The target was a bacterial four-helix bundle protein, and the binder was a nanobody of 122 residues.

Target sequence: MKRVYELDVYKLAESLSDMIWHDFDKWNKKVQYTVGYQIIRSSDSIAANIAEGYGRYTPADRKKFYLYSRGSLEETKTWLRKLIRRNVLSESTAKEYKTIIDKLGPKLNAFINSTKA

Starting nanobody: QVQLAESGGGLVQAGGSLRLSCAASGRNVIVNFMGWFRQAPGKERDFVAGIDVKHGVTYYADSVKGRFTITRDNYKNTLYLQMDSLKPEDTAVYYCKGKFTSISNGRQFDVWGQGTLVTVSS

The site lay on two helical stretches of the target, K11 to K26 and E91 to K103, where the nonpolar L12, M19 and I100 sat among many charged residues. The starting nanobody met it with all three complementarity-determining regions (CDRs) and part of its framework. Numbering is sequential along each chain and follows no antibody scheme.

All structures and outcomes here were computed, and none was tested at the bench. Each candidate was made from the template, the best design up to that point, and compared with it.

## Y59E

The CDR2 substitution Y59E scored far below the template. Binder Y59 had rested against target L12, I100 and K103 and hydrogen-bonded to S15. With glutamate, the complex could not be modelled reliably. Trading a ring for a charge beside leucine and isoleucine probably cost nonpolar packing.

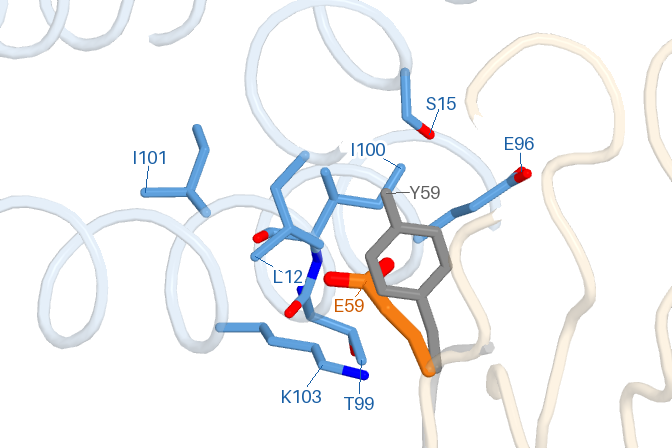
Y59E overlaid on the template's pose near target L12, S15, I100 and K103, with the old side chain gray, the new one orange and target residues blue. Here and below, any dashes link polar atoms that lie close in one sampled model; a bond that most other predictions lack is treated as absent in the text.

## T58W+F109N

T58W+F109N, in CDR2 and CDR3, fell far below the template. Binder T58 had made a backbone hydrogen bond to target K103, while F109 only grazed target H22. No dependable pose emerged, and this candidate could not separate the two effects.

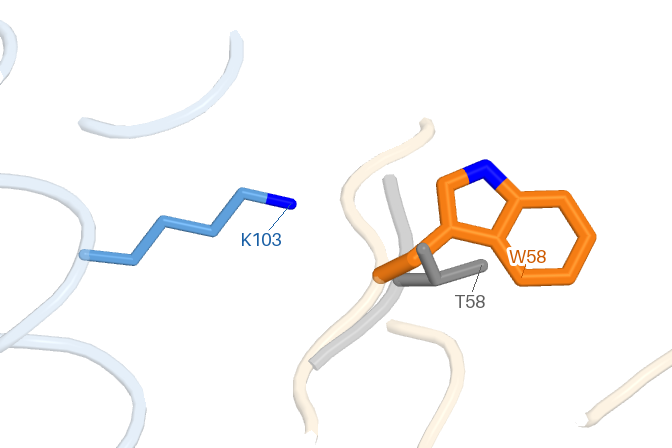
T58W overlaid on the template's pose beside target K103.

## T58W

Alone, T58W also scored far below the template, so it was sufficient for a loss of that size. The pose was again uncertain. Tryptophan can make the same backbone bond as threonine, but its bulk may have disturbed the strand facing target K103.

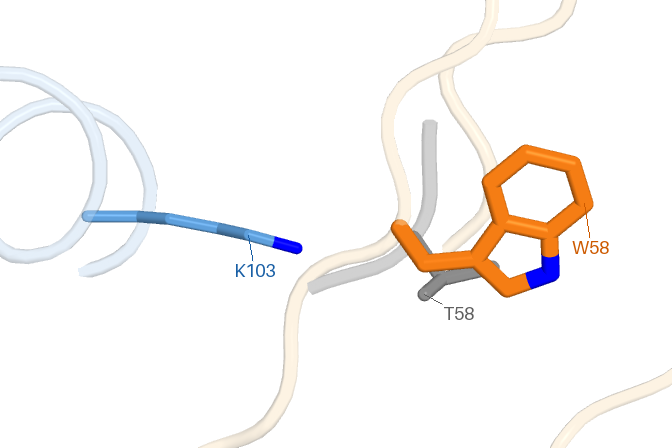
The single substitution T58W overlaid on the template's pose at target K103.

## H55G+Y59K

The CDR2 pair H55G+Y59K came in far below the template. Binder H55 had lain against target E14, S15 and D18, hydrogen-bonding to D18. Glycine removed that side chain, while lysine replaced the ring at 59 with a positive charge near target K103. Either could explain the lack of a reliable pose.

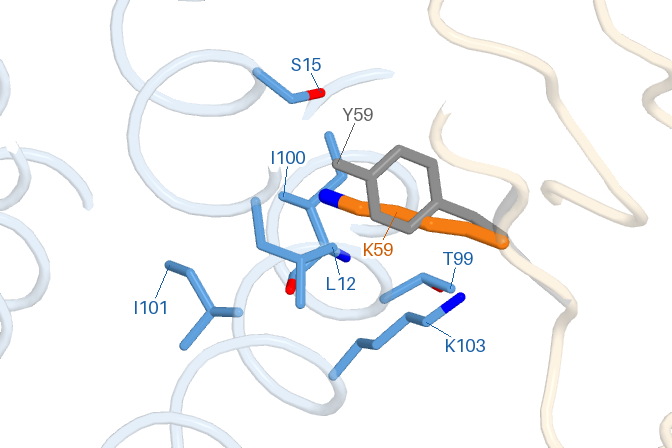
Y59K overlaid on the template's pose near target L12, I100 and K103.

## N32D

N32D, in CDR1, scored far below the template. Both asparagine and aspartate only brushed target H22, although binder K99 now lay near the like-charged target K26. Added negative charge near target D18 and D23 may have been unfavorable, but the contacts did not explain so large a drop.

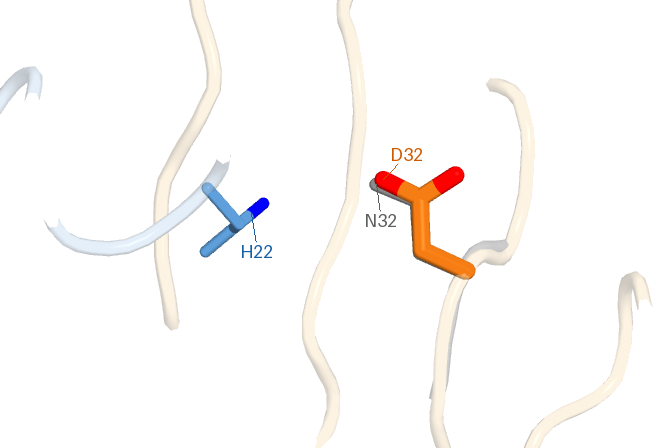
N32D beside target H22.

## D52L+F109N

With D52L+F109N, the candidate landed far below the template. In CDR2, binder D52 had hydrogen-bonded to target S15; leucine instead packed against S15 and I100. Position 109 remained peripheral. Binder H55 gained contacts with target K11 and E14, but binder K54 lost its salt bridge to D18, and the framework lost packing on K95. New nonpolar contact apparently did not compensate, though neither substitution was isolated.

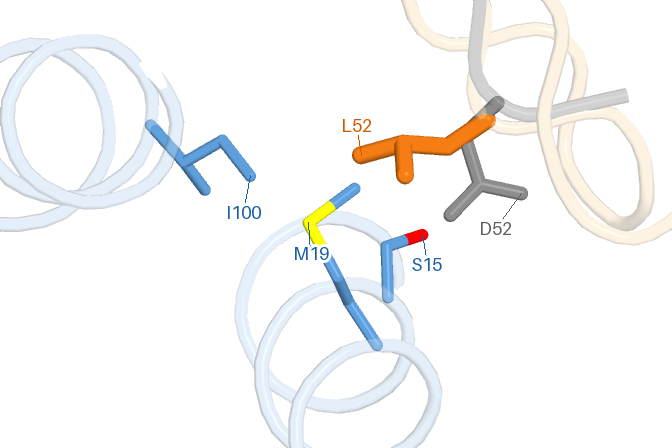
D52L among target S15, M19 and I100.

## D52Q

D52Q scored far below the template. Glutamine can form hydrogen bonds, yet no trustworthy pose was found. Together with the leucine candidate, this suggested that target S15 was best met by a short, negatively charged hydrogen-bond acceptor.

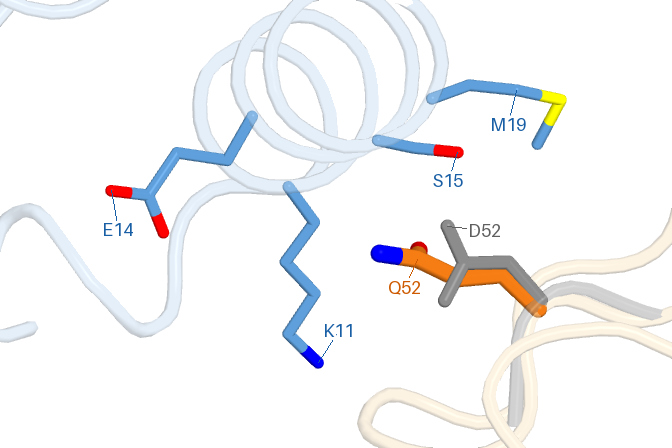
D52Q overlaid on the template's pose near target K11, E14, S15 and M19.

## D110Q

The CDR3 substitution D110Q ended far below the template. Binder D110 had hydrogen-bonded to target H22 and formed a salt bridge with K26, despite lying near the like-charged D23. Glutamine left the pose unresolved, suggesting that the salt bridge was worth more than relief from that repulsion.

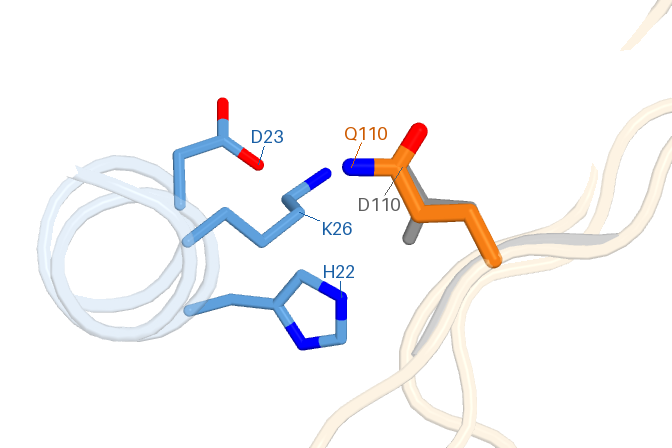
D110Q overlaid on the template's pose near target H22, D23 and K26.

## Y59F

Y59F scored above the template and replaced it. Removing the hydroxyl ended the hydrogen bond to target S15, but the ring still met L12, I100 and K103 and now reached T99. Binder H55 shifted from target S15 and D18 toward K11 and E14, hydrogen-bonding to E14, and binder F33 gained contact with D18. Given the losses with charged replacements, the ring seemed to be what mattered on this largely nonpolar patch.

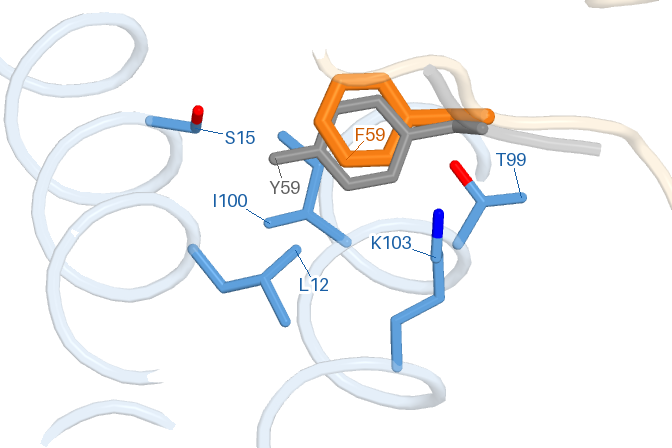
Y59F among target L12, S15, T99, I100 and K103.

## D110Y

D110Y fell far below the template, which now carried F59. No reliable pose was obtained. Like glutamine, tyrosine lacked the charge to pair with target K26, and its ring may also have crowded H22.

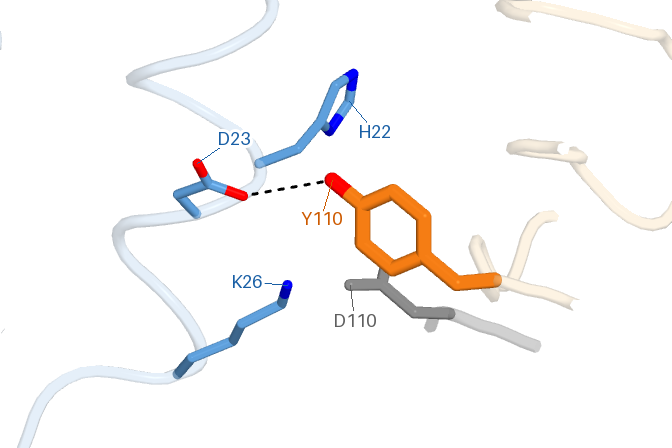
D110Y overlaid on the template's pose near target H22, D23 and K26.

## D110E

D110E scored below the template, though by less than the neutral replacements had. Glutamate kept the salt bridge to target K26 but lost the hydrogen bond to H22, which bonded instead to the backbone of binder F100 and F109. Binder K99 also lost its packing on target M19. Charge therefore appeared most important at 110, with aspartate's shorter reach giving the better fit.

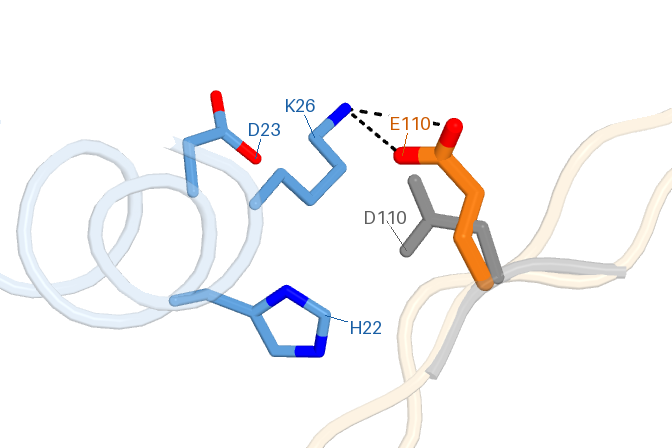
D110E beside target H22, D23 and K26.

## K99R

K99R, in CDR3, scored above the template and was carried forward. Like lysine, arginine packed against target M19 and H22 and formed salt bridges with D23 and E96. Its broad guanidinium group may have spanned the two acids better. Elsewhere, binder E44 and R45 gained polar contacts with target K95 and H55 regained its bond to D18, while F33, F47 and D52 each lost some packing.

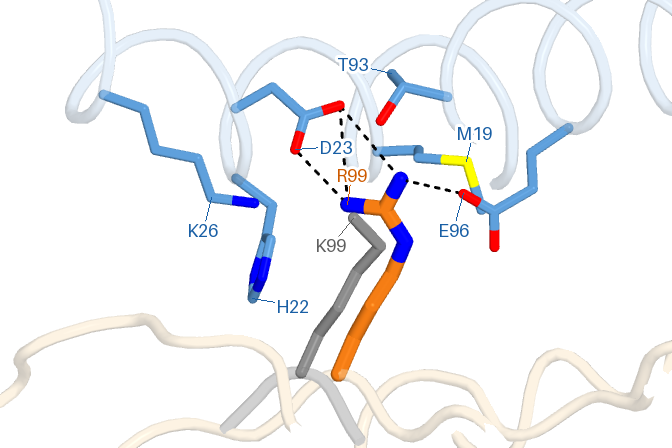
K99R among target M19, H22, D23, K26 and E96.

## R99E

R99E dropped far below the template. The reversal put an acid where arginine had bridged target D23 and E96, and the complex could no longer be placed with confidence. Repulsion was the likely cause.

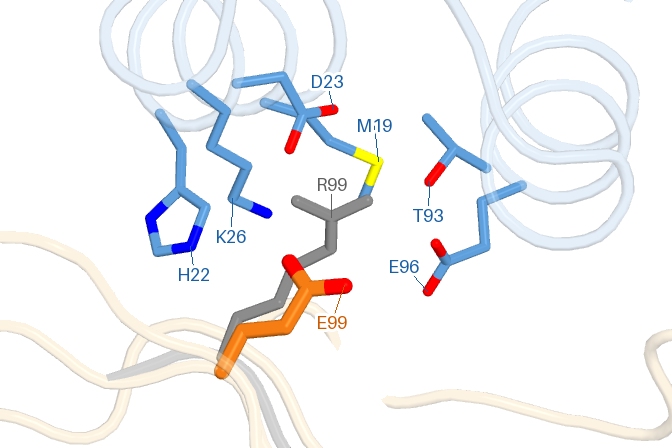
R99E overlaid on the template's pose near target M19, H22, D23 and E96.

## F100Y+Q108N

The CDR3 pair F100Y+Q108N scored above the template and took its place. Binder position 100 only skimmed target H22 with either ring. Asparagine at 108 kept glutamine's contact with H22 and added a hydrogen bond to target D25. Binder F33 and F47 gained packing, while the polar contacts of E44 and R45 with target K95 and the salt bridge from K54 to D18 disappeared. The bond to D25 was a plausible source of the gain, but neither substitution was tested alone.

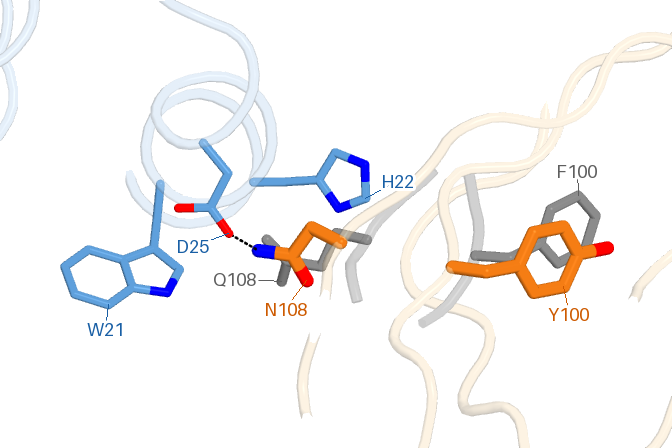
F100Y+Q108N near target W21, H22 and D25.

## Y100W

Y100W scored about level with the template and was not kept. Tryptophan, like tyrosine, made only glancing contact with target H22, so the larger ring apparently had little to gain at this edge.

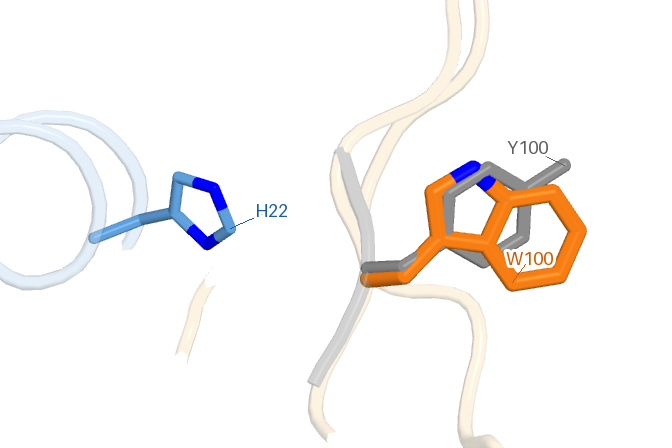
Y100W beside target H22.

## F33N

F33N, in CDR1, roughly matched the template, which stayed in place. Binder F33 had covered target S15, D18 and M19, whereas asparagine scarcely reached M19. Neighboring binder N32 gained a hydrogen bond to target H22, which may have offset the lost packing.

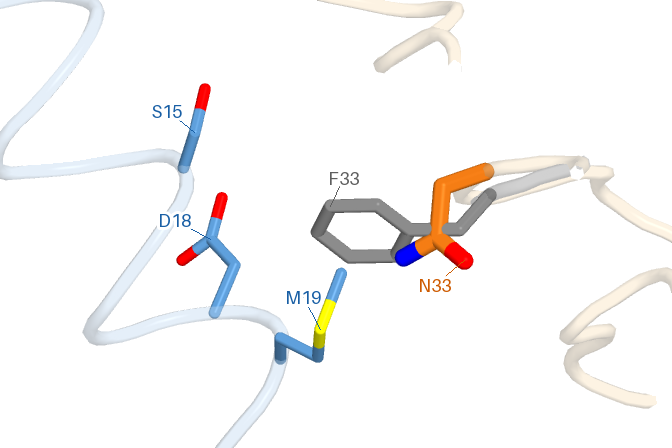
F33N near target S15, D18 and M19.

## The resulting design

The best design carried Y59F+K99R+F100Y+Q108N. It scored far above the starting nanobody, and its interface was predicted with confidence.

Final nanobody: QVQLAESGGGLVQAGGSLRLSCAASGRNVIVNFMGWFRQAPGKERDFVAGIDVKHGVTFYADSVKGRFTITRDNYKNTLYLQMDSLKPEDTAVYYCKGRYTSISNGRNFDVWGQGTLVTVSS

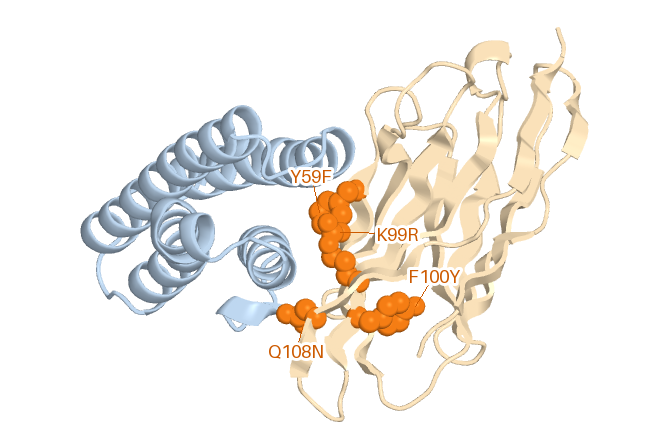
The final complex, with the target pale blue, the binder pale orange and side chains that differ from the start as orange spheres.

## What the target asks of a binder

In CDR2, the predictions favored phenylalanine at binder position 59, against target T99 and I100, and aspartate at 52, bonded to S15. They also favored keeping threonine at 58, whose backbone met target K103.

In CDR3, they favored a positive residue at 99, preferably arginine, between target D23 and E96, and aspartate at 110 to engage H22 and K26. Asparagine at 108 reached target D25, though its benefit was seen only alongside Y100. Positions 33 and 100 tolerated the single replacements tried. Framework F37, D46 and F47 met the target helix from S92 to T99 but were never varied.

The predictions argued against charge at 59, tryptophan at 58, an acid at 32 or 99, and replacing the aspartate at 52 or 110. Every gain came from conservative substitutions that preserved charge and ring character.